Q: The target is an Ig-like domain-containing protein from Chromadorea.

Target sequence: MNIRKHFYQTPLSENVPEGGTVHMHCSPPEGEPKVEVFWIKDGKEIERQSDSNMIIANDGSLIISAARLSDSGNYTCEARNIANKRFSDPAQIIVYGTVGRIFFFENFCCTKILD

Starting minibinder: SFDNLKSISRDKDGNIILKLKDDSGKIYTLKLTKDDKLFADDNEIKKQKDGSFIFQDDSGNKYKFEKIKQ

Here is the predicted structure of the unmutated complex.
């Protein structure tokens, strides 16, 4: 029983506007028994039932709808079976917002000052 | 809209990196560190009395960076 080392596709870092949709792909290595995909944000597993804006799709993708500034972070795909687990490299997601001359990211904002 | 922002990312140390473009096309690299310092092209920008930072590009555009209170 094993999981091969190489992912066929790993999540990619991206910037997304607040309220937008993030679609993070993961094509895990082959494994015996068949692998299942899990997602980790900043070192903590994302529970399938606890957050209504995040869905793990049947193909293993993580979909974040109506992205919030707090959804920014490092996301890792985990391929798991009863024998073993493998992790992708993390993908950076940065959720940002704009209101007029103000740009928001995480716990900071940037205001372009007009005279 | 805020069209001067060309990119936002994090470096390997977790700092936030911003690329801003001025009116002449010059790109500034701003780095916001985990310990609450701001650099523009490796020059530290001093924090104001109110805890914010003011960056001014060569075109005269000013930007105020400040923490969002929780």
């Amino acid at each position: 029983m094993n999981i091969r080392k190489h992912f066929y596709q790993t999540p990619l870092s991206e910037n997304v506007p607040e309220g937008g949709t993030v679609h993070m792909h993961c094509s895990p290595p082959e494994g015996e028994p068949k692998v299942e995909v899990f997602w980790i944000k900043d070192g903590k597993e994302i529970e399938r039932q606890s957050d209504s804006n995040m869905i793990i799709a049947n193909d293993g993708s993580l979909i974040i709808s109506a992205a919030r500034l707090s959804d920014s972070g490092n996301y890792t795909c985990e391929a798991r079976n009863i024998a073993n687990k493998r992790f992708s490299d993390p993908a950076q997601i940065i959720v940002y917002g704009t209101v007029g001359r103000i740009f928001f990211f995480e716990n900071f904002c940037c205001t372009k000052i007009l005279d | 809209s805020f069209d001067n922002l060309k990119s936002i990312s994090r470096d390997k140390d977790g700092n936030i990196i911003l690329k801003l473009k001025d009116d002449s096309g010059k790109i500034y690299t701003l780095k916001l560190t985990k310990d609450d310092k701001l650099f523009a092209d490796d020059n530290e920008i001093k924090k104001q009395k109110d805890g914010s930072f003011i960056f001014q590009d060569d075109s005269g555009n000013k930007y105020k960076f400040e923490k969002i209170k929780q």

All structures and binding effects discussed here are computed predictions, not measurements.

What happens with F2L, in the binder's N-terminal loop?

A: It is predicted to bind worse than the start. Binder Phe2 nestles among target Arg101, Phe103, Cys110 and Lys112, and with leucine the binder cannot be placed reliably. A flat ring probably fills this site better than a branched chain.

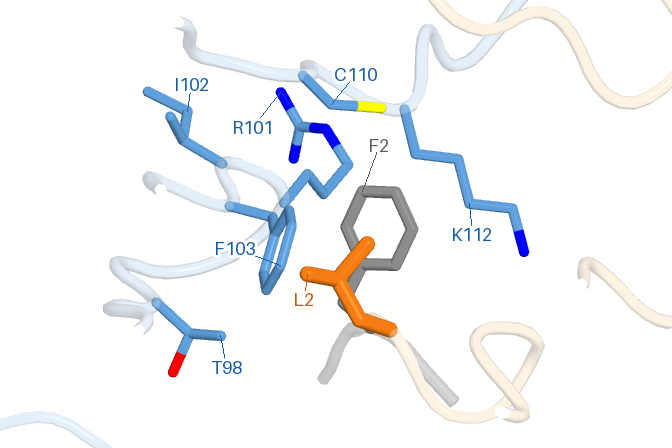
F2L near target Arg101, Phe103, Cys110 and Lys112, with the old side chain gray, the new one orange and target residues blue. Throughout, dashed lines are the polar contacts of just the one model drawn; the discussion ignores those that don't recur across predictions.

Q: And I68V, in the binder's C-terminal loop?

A: It scores level with the start, so Ile68 stays. Valine loses contact with target Phe104 but keeps the backbone hydrogen bond to target Asn107 and still touches Phe108 and Cys109. The missing methyl group seems dispensable.

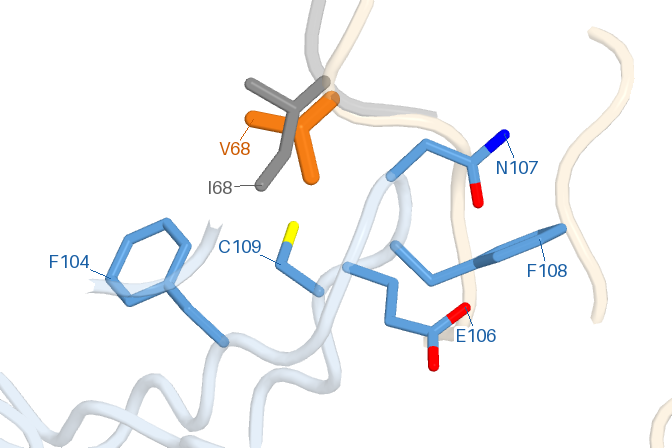
I68V beside target Phe104, Asn107, Phe108 and Cys109.

Q: What does N61E do in the binder's sixth strand?

A: It scores above the start and becomes the best design so far. Binder Asn61 rests against target Lys112, whereas glutamate only grazes Lys112 and Ile113. Elsewhere, binder Ile16 gains target Phe108, binder Leu18 and Leu32 lose target Phe105, and binder Ile8 loses its backbone hydrogen bond to target Asn15. A negative charge near the lysine may help, but the contacts do not clearly explain the gain.

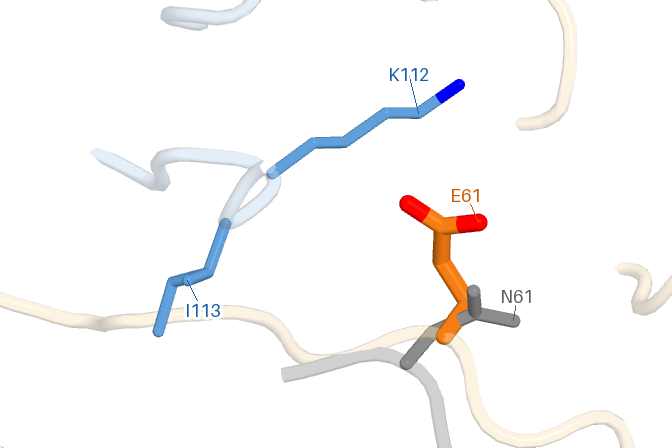
N61E beside target Lys112 and Ile113.

Q: With Glu61 carried forward, how does I8E fare in the first strand?

A: This replacement is predicted to bind worse. Binder Ile8 lies against target Asn15, Ile94, Phe103 and Phe105, and glutamate leaves the docking uncertain. Burying a charge on such a hydrophobic patch is probably costly.

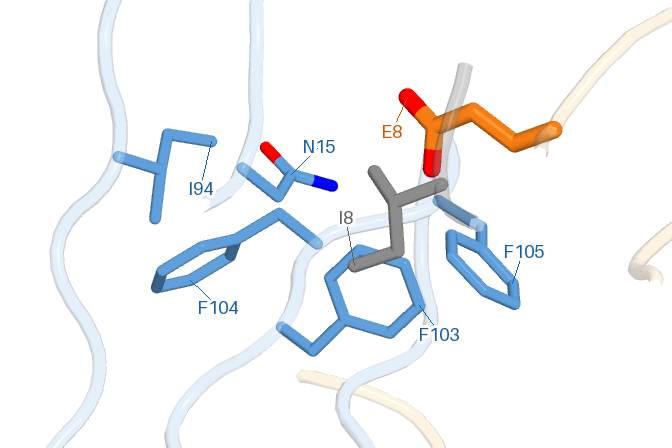
I8E near target Asn15, Ile94, Phe103 and Phe105.

Q: What about I16P, in the second strand?

A: It scores below the best design so far. Binder Ile16 touches target Phe105 and Phe108, while the proline variant has no dependable placement. Proline lacks a backbone NH and suits strands poorly, so it may disturb the fold as well as those contacts.

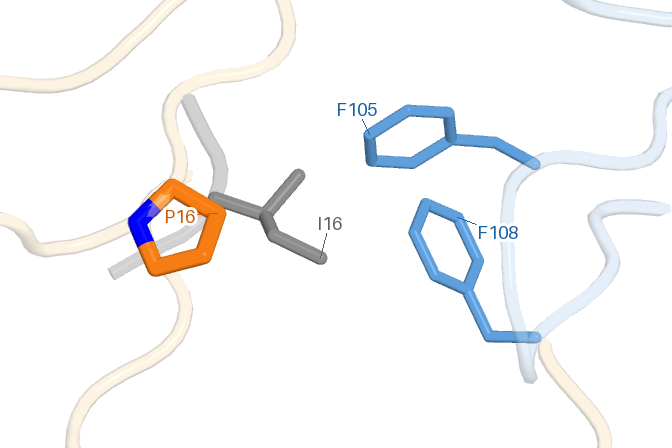
I16P laid onto the earlier design's pose, beside target Phe105 and Phe108.

Q: How does F2M compare?

A: The variant is predicted to bind worse. Binder Phe2 now touches target Ile102 along with its earlier partners, and methionine yields no trustworthy complex. Being hydrophobic and of similar size is apparently not enough.

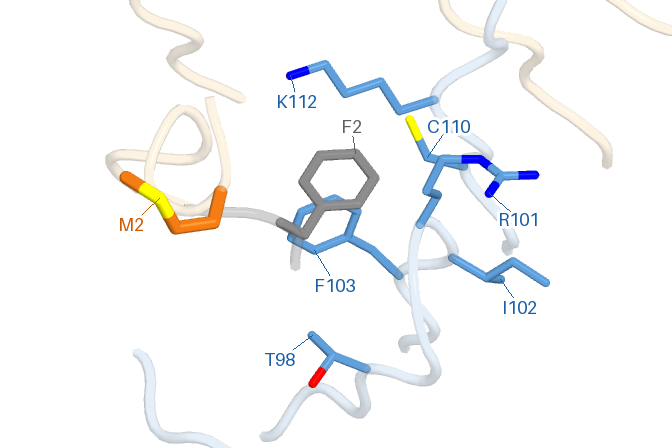
F2M near target Arg101, Ile102, Phe103, Cys110 and Lys112.

Q: And F2H?

A: Histidine scores far below phenylalanine. The binder's position becomes uncertain, so no new contacts can be assigned. Histidine is aromatic but smaller and more polar, which may suit target Phe103 and Cys110 poorly.

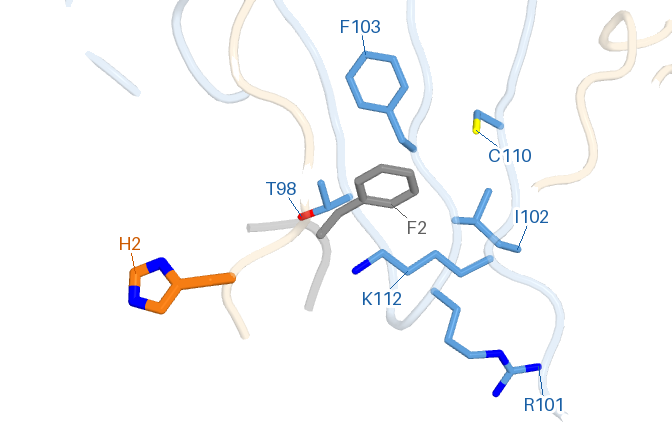
F2H laid onto the earlier design's pose, near target Arg101, Phe103, Cys110 and Lys112.

Q: What comes of K49S, in a binder loop?

A: Predicted binding is essentially unchanged, and Lys49 stays. Neither side chain makes lasting contact with the target, which probably explains the indifference.

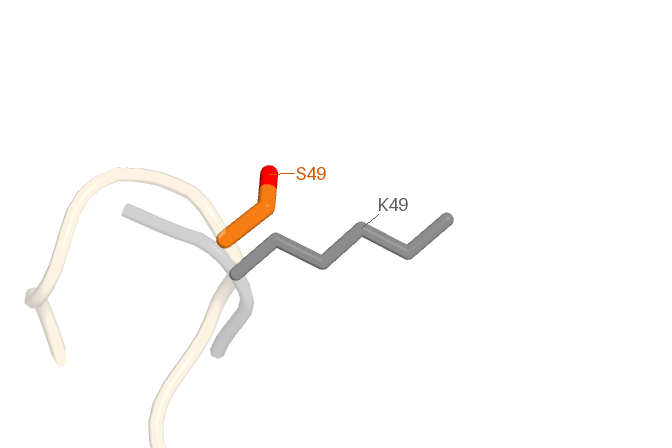
K49S, with no target residue close enough to be drawn.

Q: The next step is F2L on the design carrying Glu61. What is the result?

A: It is predicted to bind far worse. Without the ring that meets target Arg101, Ile102, Phe103, Cys110 and Lys112, the complex is again poorly defined. Leucine falls short on both backgrounds, suggesting that shape matters here.

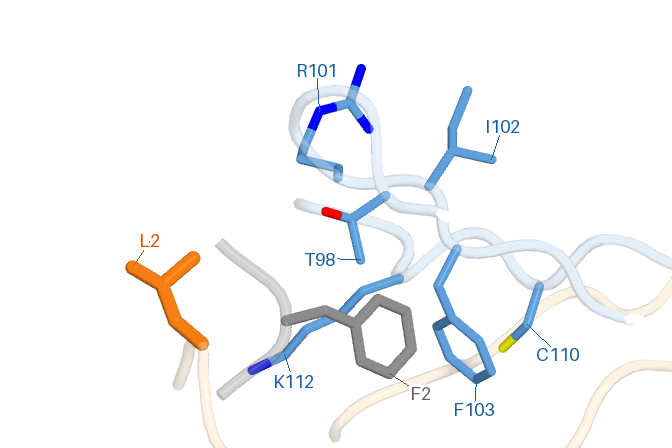
F2L near target Arg101, Ile102, Phe103, Cys110 and Lys112.

Q: What about L5F, in the N-terminal loop?

A: It scores far above the best design so far and takes its place. Binder Leu5 touches only target Phe103, while Phe5 also reaches target Asn15 and Tyr96. The larger ring seems to cover a partly aromatic surface that leucine leaves unused.

It may also settle the surrounding chain. Binder Phe2 gains a backbone hydrogen bond with target Gly100, binder Asp3 forms a salt bridge with target Lys112, and binder Ile8 recovers its hydrogen bond to target Asn15.

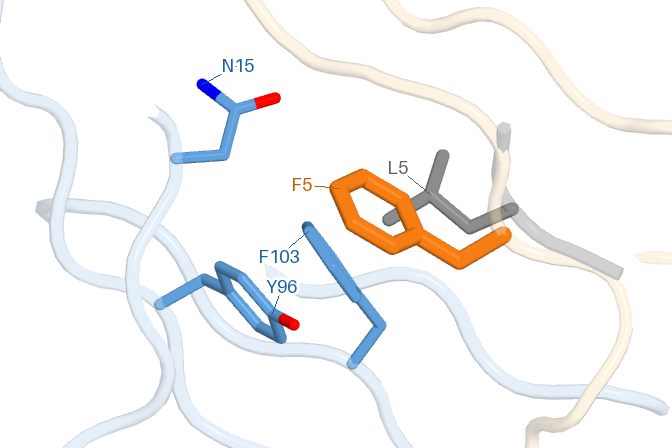
L5F beside target Asn15, Tyr96 and Phe103.

Q: Building on L5F/N61E, what does I8S do?

A: Serine is predicted to bind far worse. Binder Ile8 sits against target Ile94, Phe103 and Phe105, and the variant finds no reliable arrangement. Together with the glutamate result, this suggests that the patch needs nonpolar bulk.

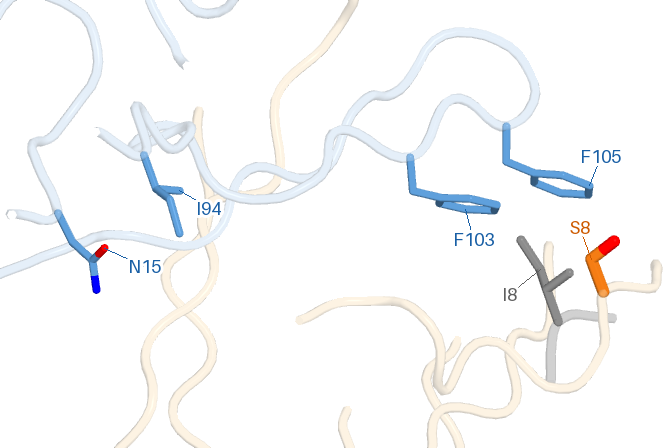
I8S near target Asn15, Ile94, Phe103 and Phe105.

Q: How does I68W fare?

A: It scores about the same and is not kept. Tryptophan retains the backbone bond to target Asn107 and the contact with Phe108, reaching target Leu69 and Phe104 while giving up Cys109. Since valine is also neutral, the backbone bond may matter more than side-chain size.

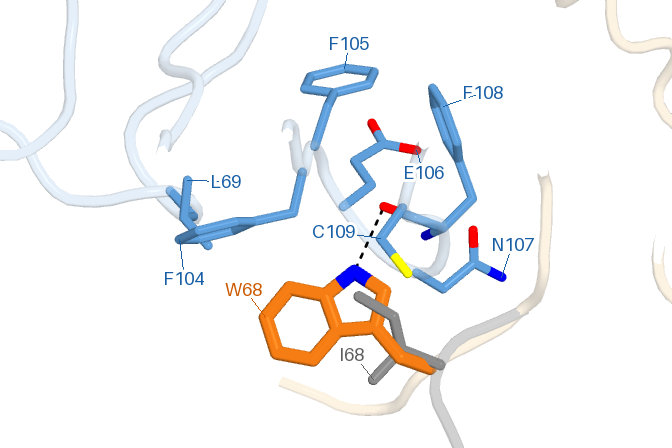
I68W near target Leu69, Phe104, Asn107, Phe108 and Cys109.

Q: And L18V, in the second strand?

A: This step scores below the best design so far. Binder Leu18 touches target Phe103. Valine keeps that contact and adds target Phe108, but binder Phe5 loses target Asn15. The shorter side chain may shift how the binder sits, though the contacts leave the cause unclear.

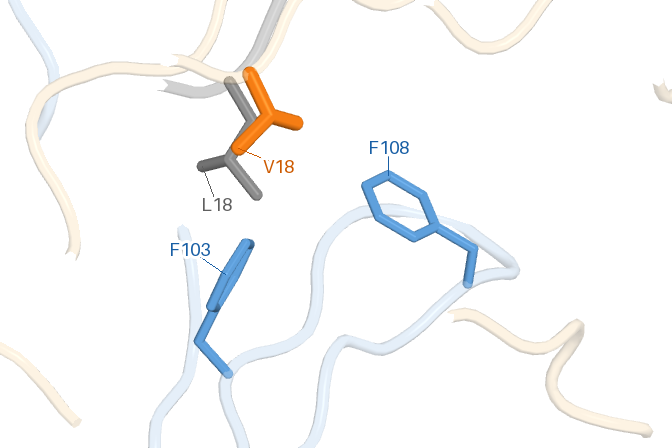
L18V beside target Phe103 and Phe108.

Q: What is the effect of Y63F, in the sixth strand?

A: It is predicted to bind better and becomes the best design so far. Both rings lie against target Cys110 and Lys112, but binder Glu61 now forms a salt bridge with that lysine. Removing the hydroxyl may let the two charges approach each other.

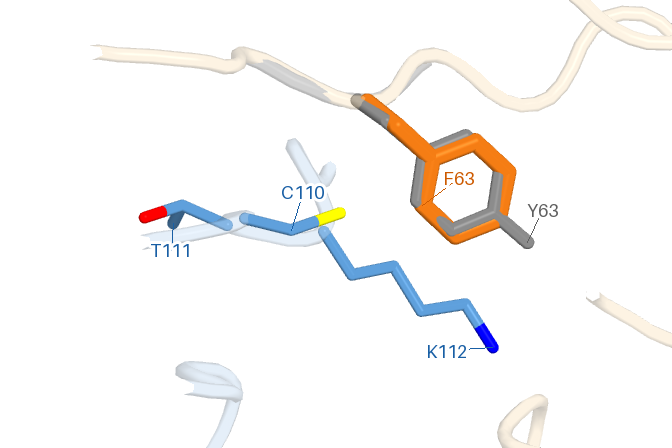
Y63F beside target Cys110, Thr111 and Lys112.

Q: From L5F/N61E/Y63F, what happens with K64L in the same strand?

A: The two designs score alike, so Lys64 stays. Either residue pairs its backbone with target Thr111 and touches target Ile113. The positive charge appears unnecessary for either interaction.

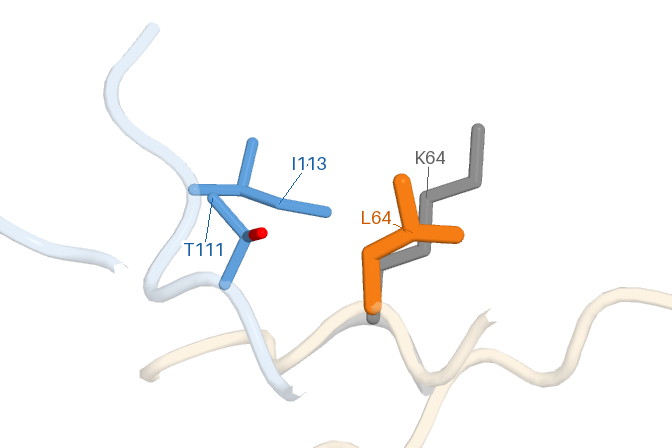
K64L beside target Thr111 and Ile113.

Q: What about N4S, in the N-terminal loop?

A: Predicted binding hardly moves, and Asn4 is retained. Its hydrogen bond to target Lys112 dwindles to a glancing contact with serine, while binder Ile8 gains target Phe108. The bond may be worth little, or the new contact may offset its loss.

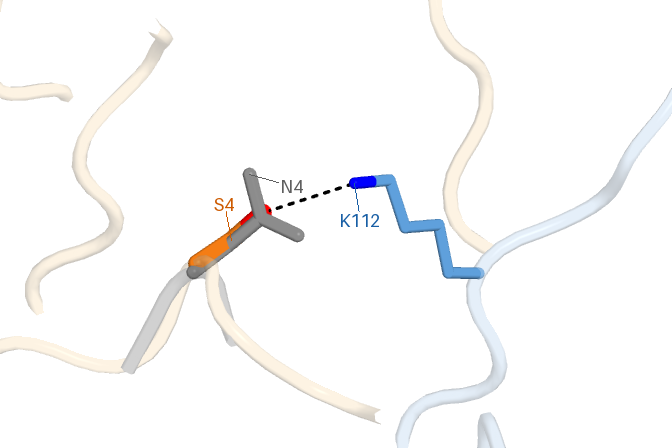
N4S beside target Lys112.

Q: How does F63E compare?

A: It scores far below the best design so far. The ring that covers target Cys110 and Lys112 is gone, and no convincing complex emerges. A possible attraction to the lysine apparently cannot replace the packing that tyrosine or phenylalanine provides.

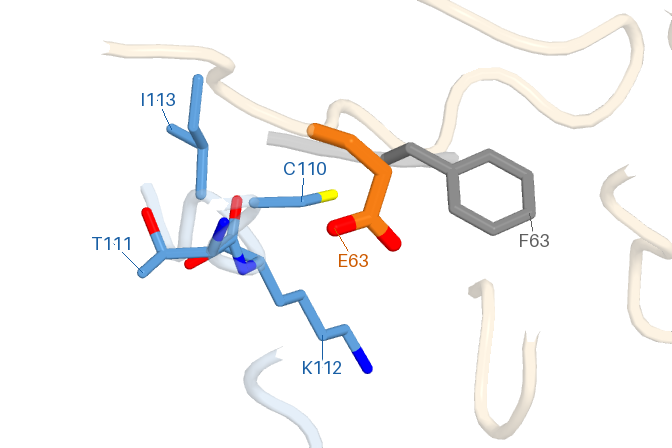
F63E near target Cys110, Thr111, Lys112 and Ile113.

Q: And F2E?

A: This replacement is predicted to bind far worse. Binder Phe2 bonds through its backbone to target Gly100 and contacts target Arg101, Ile102, Phe103, Cys110 and Lys112, whereas glutamate leaves the binding mode unresolved. Despite the nearby positive charges, the site seems to prefer a large nonpolar ring, consistent with the leucine, methionine and histidine results.

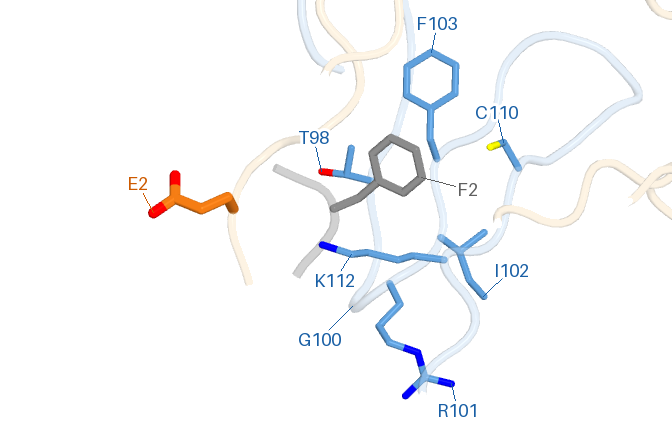
F2E laid onto the earlier design's pose, near target Gly100, Arg101, Phe103, Cys110 and Lys112.

Q: Which design is best overall?

A: L5F/N61E/Y63F, which is predicted to bind far better than the start and has a confidently modelled interface.

Its sequence: SFDNFKSISRDKDGNIILKLKDDSGKIYTLKLTKDDKLFADDNEIKKQKDGSFIFQDDSGEKFKFEKIKQ

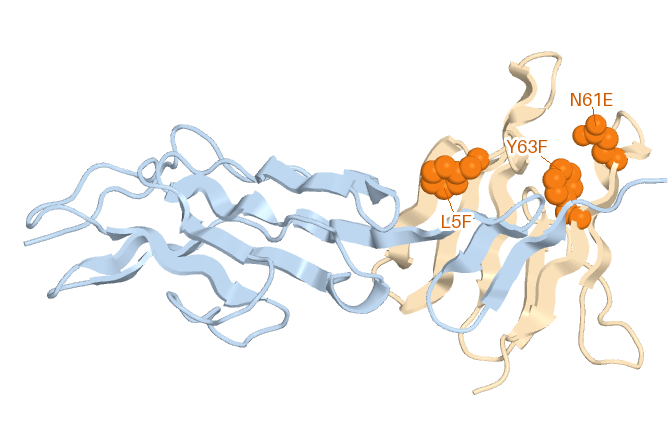
The final complex, with the target pale blue, the binder pale orange and the side chains changed by L5F/N61E/Y63F as orange spheres.

Q: What does this target want from a binder?

A: The predictions favor nonpolar coverage of target Phe103, Phe105, Phe108 and Cys110. On the binder, that means phenylalanine at positions 2, 5 and 63, with Phe5 bringing the largest predicted gain, and aliphatic side chains at Ile8, Ile16 and Leu18.

They also favor strand pairing, with the backbones of binder residues 62, 64, 66 and 68 bonded to target Ile113, Thr111, Cys109 and Asn107, respectively. The side chains at binder positions 64 and 68 tolerate the replacements tried, as do those at 4 and 49. Charges fit around the hydrophobic contacts: binder Asp3 and Glu61 pair with target Lys112, and binder Arg10 with target Glu106, although of these only Glu61 is tested by a replacement.

The predictions argue against replacing binder Phe2, putting polar residues at position 8 or proline at 16, and shortening Leu18. Near target Lys112, they favor an acid at binder position 61 but never in place of the rings at 2 and 63.